The target is a DUF2203 family protein from Chloroflexota. Its binding site is mostly helical, with adjoining loops and a short strand.

Target sequence: MQTPRFSFMEPMMKYFTVEEANALLPKLEPIMKQLLDRRARASRLAQQMGDVLSDLRSNVGGPELSTLTQDFAAIERMIYKIQAHGVVIKDVNAGLLDFLSQRNGRDVYLCWKYGEEKIEYYHELHTGFAGRQHVE

The starting design is a 64-residue minibinder: MEYYTVDVIFKSGEKVDFEVPADEAREVIEPYLNSPDFPAAARVTDEDGEVLGAFLDADPEDRR

In silico complex, binder last:
Amino acid sequence: MQTPRFSFMEPMMKYFTVEEANALLPKLEPIMKQLLDRRARASRLAQQMGDVLSDLRSNVGGPELSTLTQDFAAIERMIYKIQAHGVVIKDVNAGLLDFLSQRNGRDVYLCWKYGEEKIEYYHELHTGFAGRQHVE
Amino acid sequence: MEYYTVDVIFKSGEKVDFEVPADEAREVIEPYLNSPDFPAAARVTDEDGEVLGAFLDADPEDRR
Repeated sequence: MQTPRFSFMEPMMKYFTVEEANALLPKLEPIMKQLLDRRARASRLAQQMGDVLSDLRSNVGGPELSTLTQDFAAIERMIYKIQAHGVVIKDVNAGLLDFLSQRNGRDVYLCWKYGEEKIEYYHELHTGFAGRQHVE
Repeated sequence: MEYYTVDVIFKSGEKVDFEVPADEAREVIEPYLNSPDFPAAARVTDEDGEVLGAFLDADPEDRR
């Protein structure tokens, strides 16, 4: 009873075991660190510039806007790199990533927040971080 | 009439872009920056490709 419809669906979904997700963390952690560091710096710089929206043209070519422009581009690239692994970003500002997985025949997310050493938690697709349970 | 391109990156990593008349850009962008979903970043570019503004939202608790 095999149908060939499933081959194009696999590139759109990627399932992780706990071991596979843990193997990715050494690549993802440095990316997330840079993203969070750039976000924090950019937030402080934007506050120092005041209401940039009211004066969009006056900052053209200035060092503050050039820095924020570079930070925007870097954030774009880092988000792309994370997503290219098939990882779901739940909240880039909080450093929250989910890995689609399966437990007892049901889809779940393996859950990782920046700063955690390894994958230790999962949650149902609709319960989120607050509903996460230990994988053990 | 001049148009600006607005690029917005949400905290989910999703990006949207759209064009707005230059004299409406502030009104269109401001709700995104104040959204309960807190976008990660926004960028405003003119028709010549010159970046006019770049905004990176912080957690409200981080704003000073």

Every structure and every effect on binding described here comes from computation, not experiment. Each round makes its swaps on the best design so far, and only improvements are carried forward.

Problem 1. Binder G13, in strand 2, lightly brushes target I79 and Q83. Could you tell me whether G13M improves predicted affinity?

Solution. No, predicted affinity drops sharply, and glycine stays. The variant cannot be placed reliably on the target. Methionine may not fit here, or the backbone may need glycine's flexibility.

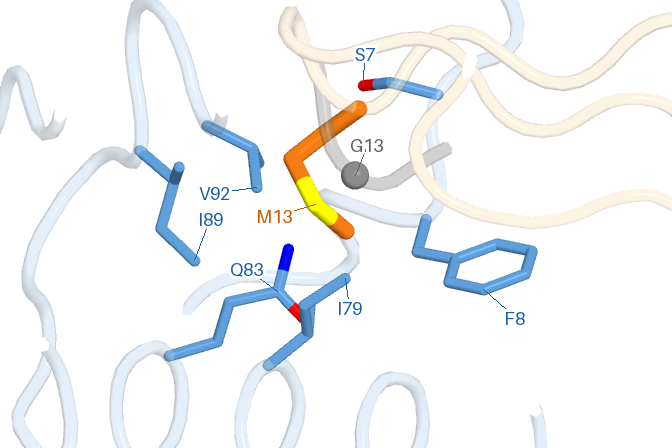
G13M near target I79, Q83, I89 and V92, with the old side chain gray, the new one orange and target residues blue. In every panel, a dashed line is a polar contact in that particular model; the discussion ignores those that don't recur across predictions.

Problem 2. Binder A40, in strand 3, only just reaches target V92 and N93. Say what A40L does to the modelled interaction.

Solution. It tightens the modelled interaction and is kept. Leucine rests against target R39 and V92, probably filling space that alanine left empty. Binder K15, V16 and F18 also gain contacts near the target's N-terminus.

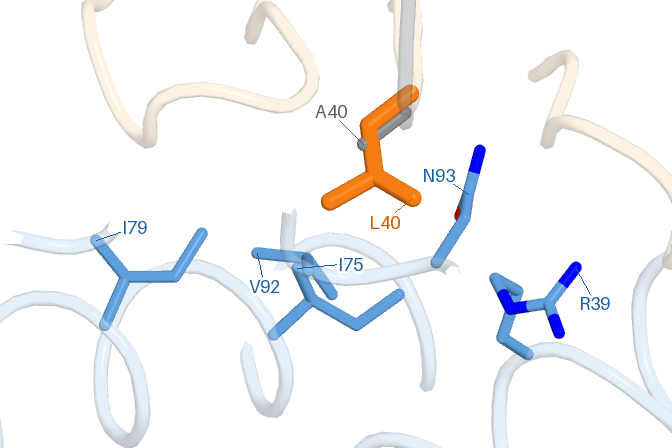
A40L with target R39, I75, I79, V92 and N93.

Problem 3. Binder loop residue A58 grazes target R39 and S43. Statement: A58S would impair recognition of the target. True?

Solution. Not true; predicted recognition stays steady, and alanine remains. Serine only skims target S43, so its hydroxyl apparently finds no useful partner.

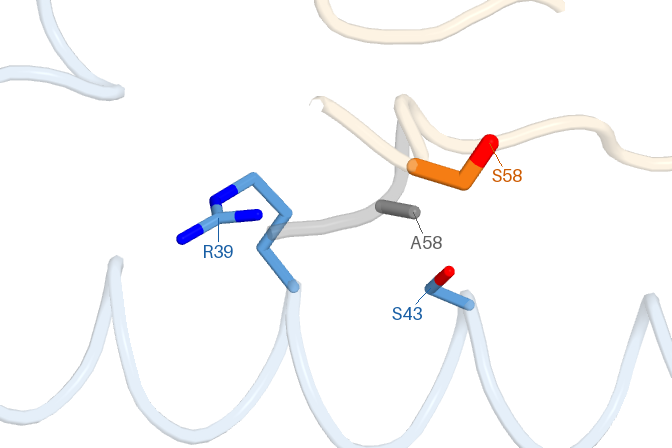
A58S with target R39 and S43.

Problem 4. Three binder residues make faint target contacts: Y3 (strand 1) with M1 and Q2, E19 (strand 2) with Q2, and D59 (loop) with R39 and S43. Could you advise whether Y3T+E19W+D59E weakens or strengthens the grip?

Solution. It weakens the predicted grip and is discarded. Binder T3 and W19 have no lasting contact, and E59 just brushes target S43. Binder K15, V16 and D17 lose their hold on target R5, F6 and S7, including backbone hydrogen bonds. That may explain the drop, but no single swap can be blamed.

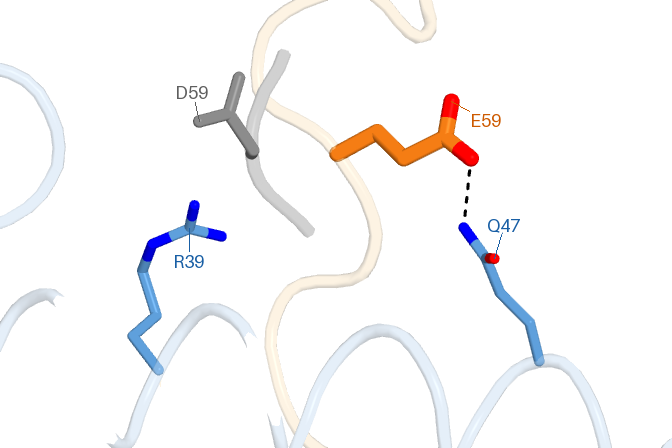
D59E with target R39 and Q47.

Problem 5. Binder D7 (strand 1) and A41 (strand 3) lie against target F72, and binder L52 (strand 4) against target L56. Estimate whether D7S+A41G+L52F improves, impairs or maintains binding.

Solution. It likely impairs binding, by prediction, and is dropped. Binder F52 reaches target L56 and V60, while binder E50 loses V60 and the smaller S7 and G41 scarcely meet target F72. Uncovering that aromatic ring is a plausible cost, though the swaps are not tested separately.

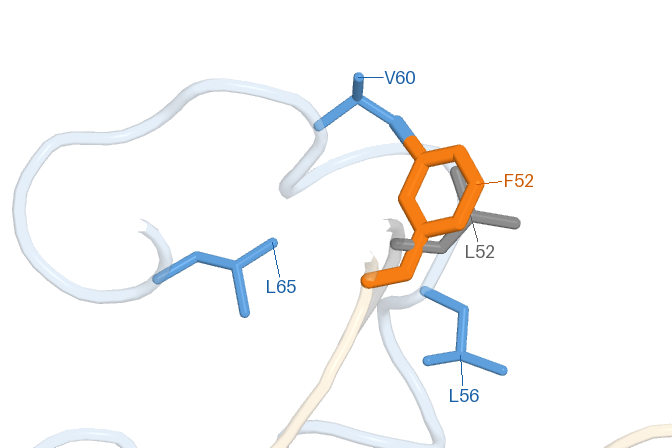
L52F with target L56, V60 and L65.

Problem 6. Binder E24 (loop) has no steady contact, A42 (strand 3) grazes target F72, and P60 (loop) grazes target R39. Does E24N+A42I+P60K tend to improve or spoil binding?

Solution. It seems to do neither in the prediction, so nothing is adopted. Binder I42 still only grazes target F72, and N24 and K60 hold no contact. These side chains appear to contribute little.

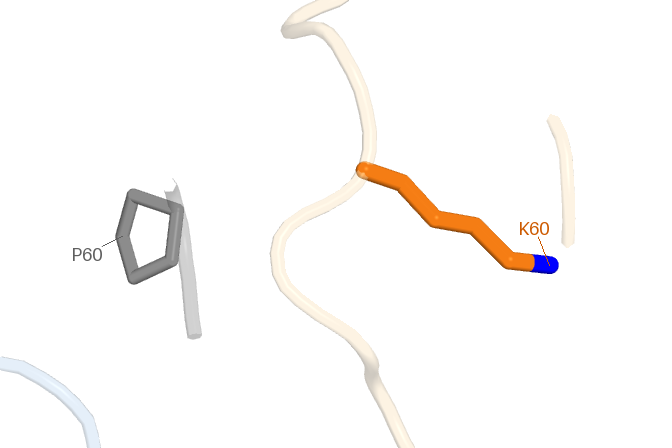
P60K, with the old binder laid onto the new pose and no target residue close enough to draw.

Problem 7. Binder E14, in strand 2, has no stable target contact. Could you tell me whether E14V improves affinity?

Solution. No, computed affinity drops, and glutamate stays. Valine meets target F6, but binder Y4, I29 and E50 lose their packing with target L56, L53 and V60, respectively. The new hydrophobic contact seems to cost more elsewhere than it earns.

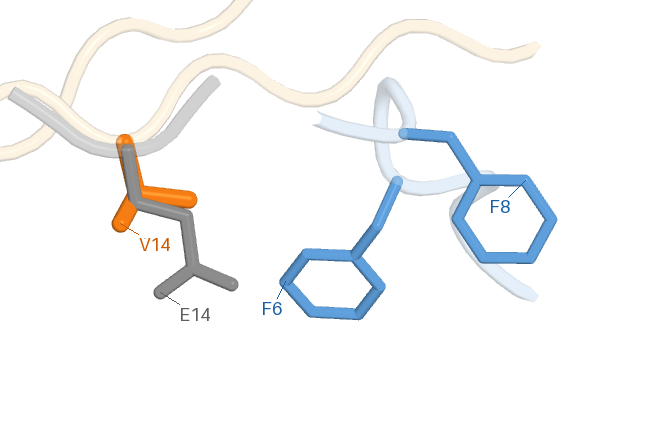
E14V with target F6 and F8.

Problem 8. Binder loop residue K11 lies against target D91 and shares a backbone hydrogen bond with target V92. Say what K11Q does to the interaction.

Solution. It tightens the predicted interaction and joins A40L in the best design so far. Glutamine keeps both contacts, settles against target N93 and hydrogen bonds to its side chain and backbone. An amide can both donate and accept hydrogen bonds, which probably suits this polar spot. Binder D57 also gains a salt bridge with target R39, while contacts with target F6 and S7 fade.

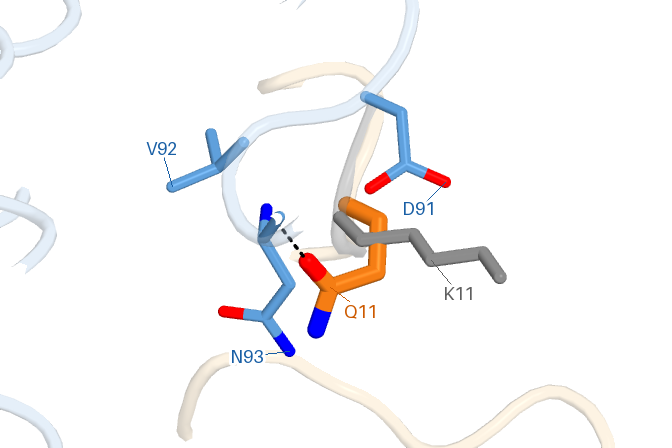
K11Q with target D91, V92 and N93.

Problem 9. Binder loop residue A58 now rests on target S43, and its backbone hydrogen bonds to target R39. Statement: A58P would impair recognition. True?

Solution. True, recognition is predicted to suffer, and alanine stays. Proline loses the hydrogen bond and only skims target S43 and Q47. Its ring may restrict the backbone shape that the bond requires.

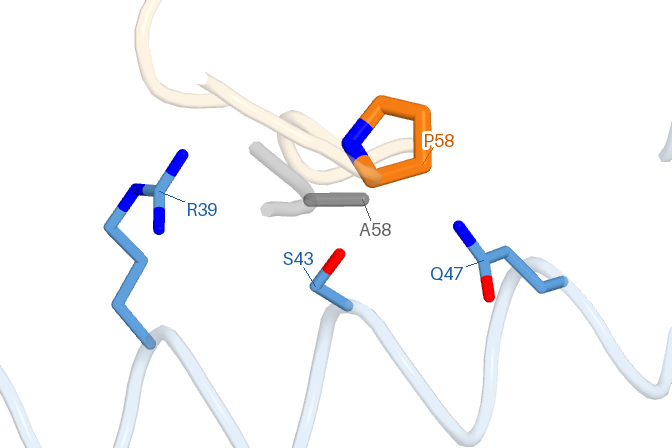
A58P with target R39, S43 and Q47.

Problem 10. Binder K15, in strand 2, forms a salt bridge with target E76. Could you advise whether K15I weakens or strengthens the grip?

Solution. It weakens the modelled grip and is set aside. Isoleucine lies against target E76 and Y80 but cannot pair with a charge, and binder D57 also loses its salt bridge to target R39. The added packing apparently fails to repay these losses.

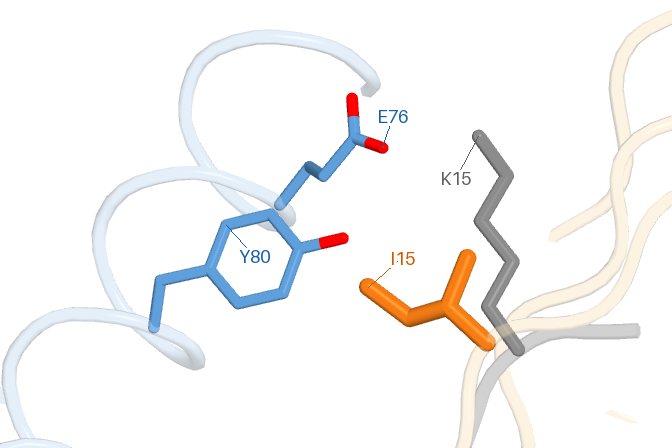
K15I with target E76 and Y80.

Problem 11. Binder K15 pairs with target E76, A54 (strand 4) touches target L68, and the terminal R64 has no steady contact. Estimate whether K15I+A54V+R64Q improves, impairs or maintains binding.

Solution. It likely improves binding, as computed, and all three swaps are kept. The pose shifts: binder V54 nestles among target L65, L68 and F72, binder I15 meets target E76 and Y80, and Q64 stays free. Since K15I alone fared worse, the gain presumably needs one or both of its companions. Valine's branched side chain suits that hydrophobic patch, but its effect is not isolated.

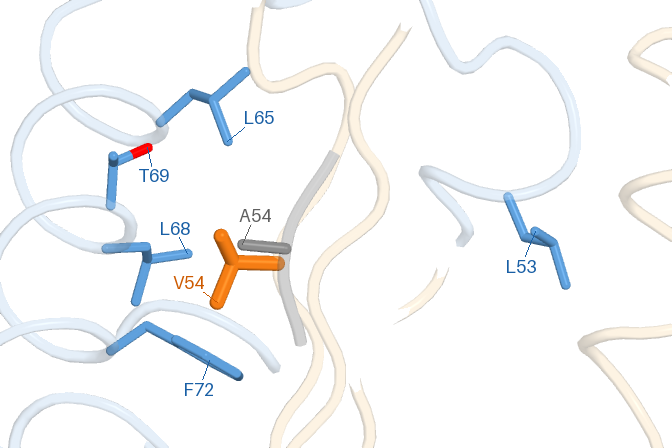
A54V with target L53, L65, L68, T69 and F72.

Problem 12. Binder G13 lightly touches target I79, Q83, I89 and V92. Binder R43 (strand 3) lies on target F72 and pairs with E76, while binder P60 grazes target R39. Does G13M+R43I+P60Q tend to improve or spoil binding?

Solution. It spoils predicted binding badly and is discarded. No trustworthy pose emerges, so the new contacts are unknown. G13M did the same alone in round 1 and could be enough, though the others may contribute.

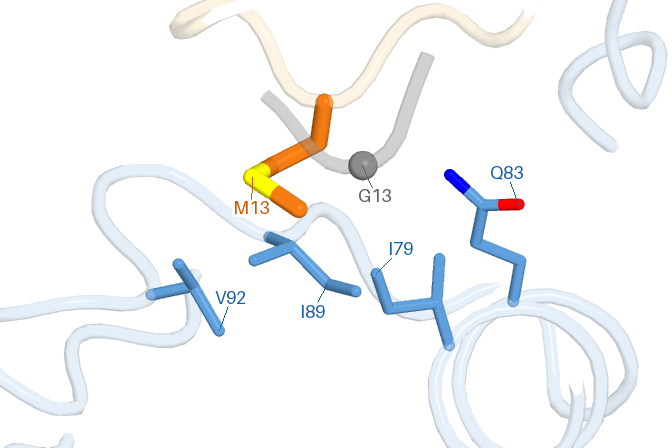
G13M with target I79, Q83, I89 and V92.

Problem 13. In the shifted pose, binder loop residue A58 rests against target Q47. Could you tell me whether A58P improves affinity now?

Solution. No, predicted affinity is steady, and alanine remains. Proline brushes target R39, S43 and Q47, and binder D59 gains a backbone hydrogen bond to target S43. Unlike in round 9, alanine has no hydrogen bond to lose, which may be why the same swap is tolerated.

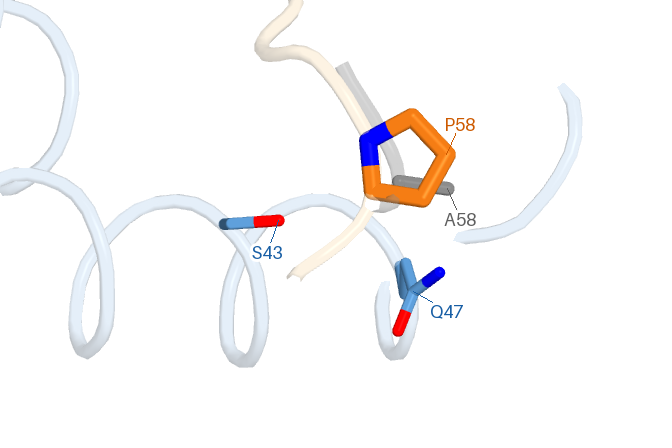
A58P with target S43 and Q47.

Problem 14. Binder A25 (helix 1) grazes target L56, and E50 (loop) lies on target V60. Binder D57 (loop) forms a salt bridge with target R39, and its backbone hydrogen bonds to R39 and S43. Say what A25S+E50D+D57T does to the interaction.

Solution. Nothing notable; the modelled interaction holds, and the swaps are not kept. Binder S25 still grazes target L56, while the shorter D50 loses contact. T57 keeps the backbone bonds and trades the salt bridge for a hydrogen bond to target R39. New contacts from its neighbours may offset the losses.

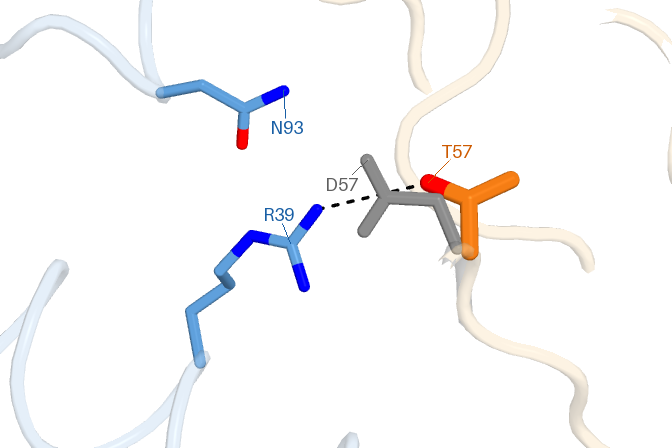
D57T with target R39 and N93.

Problem 15. Binder R43, in strand 3, lies on target F72 and forms a salt bridge with E76. Statement: R43K would impair recognition. True?

Solution. Not true; computed recognition stays steady, and arginine remains. Lysine keeps the contact with target F72 but loses the salt bridge, suggesting that this charge pair is dispensable or is offset by new packing from binder V51 and D59.

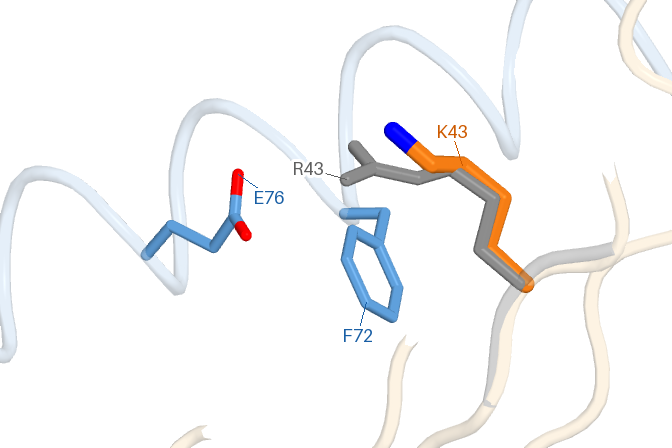
R43K with target F72 and E76.

Problem 16. Binder Q11 touches target D91 and hydrogen bonds to V92 and N93. Binder I29 (helix 1) meets target L53, and binder E61 (loop) has no steady contact. Could you advise whether Q11M+I29V+E61N weakens or strengthens the grip?

Solution. Neither; the predicted grip is essentially unchanged, and the swaps are left out. Binder M11 keeps the backbone bond to target V92 and touches N93 without hydrogen bonding to it. Binder V29 still meets target L53. Binder N61 now bonds to the backbone of target N93, perhaps making up for the lost glutamine.

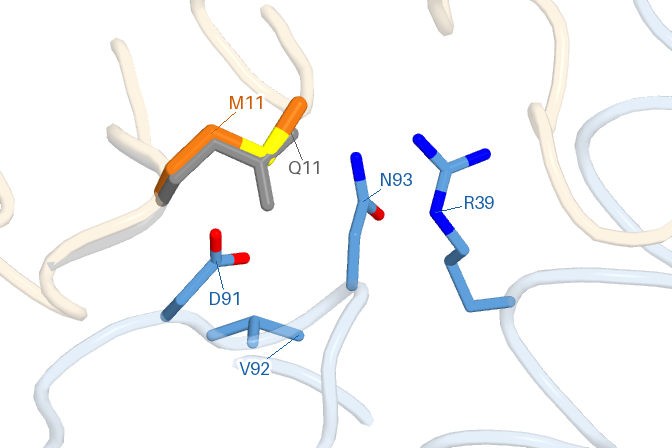
Q11M with target R39, D91, V92 and N93.

The overall best design comes from round 11 and carries K11Q+K15I+A40L+A54V+R64Q. It is predicted to bind far better than the starting design, with a confidently modelled interface.

Final sequence: MEYYTVDVIFQSGEIVDFEVPADEAREVIEPYLNSPDFPLAARVTDEDGEVLGVFLDADPEDRQ

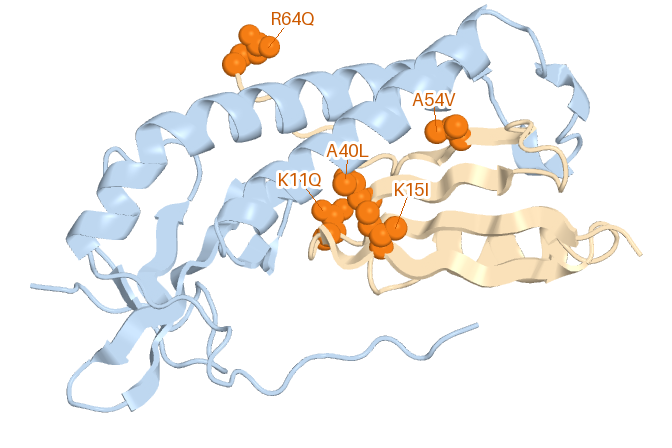
The whole final complex, with the target pale blue, the binder pale orange and side chains that differ from the start as orange spheres.

The predictions favor a binder that covers the target's hydrophobic surface and makes polar contacts around it. Binder D7, I9, A41, R43 and V54 surround target F72, with V54 also reaching L65 and L68. Binder Y4, I29, L52 and F55 supply aliphatic and aromatic cover for the patch of target V52, L53 and L56. Leucine at binder position 40 and a hydrogen-bonding glutamine at 11 each help on their own, whereas valine at 54 and isoleucine at 15 are supported only within a combination. Binder E2 and D46 pair with target R57, and binder R26 with target D51. Binder position 57 holds target R39 and S43 through its backbone and appears to accept aspartate or threonine, while 43 accepts arginine or lysine.

The predictions argue for keeping glycine at binder position 13 and avoiding a bulky replacement such as methionine. They also disfavor valine at 14, K15I on its own, proline at 58 when that backbone bonds to target R39, and combinations that uncover target F72.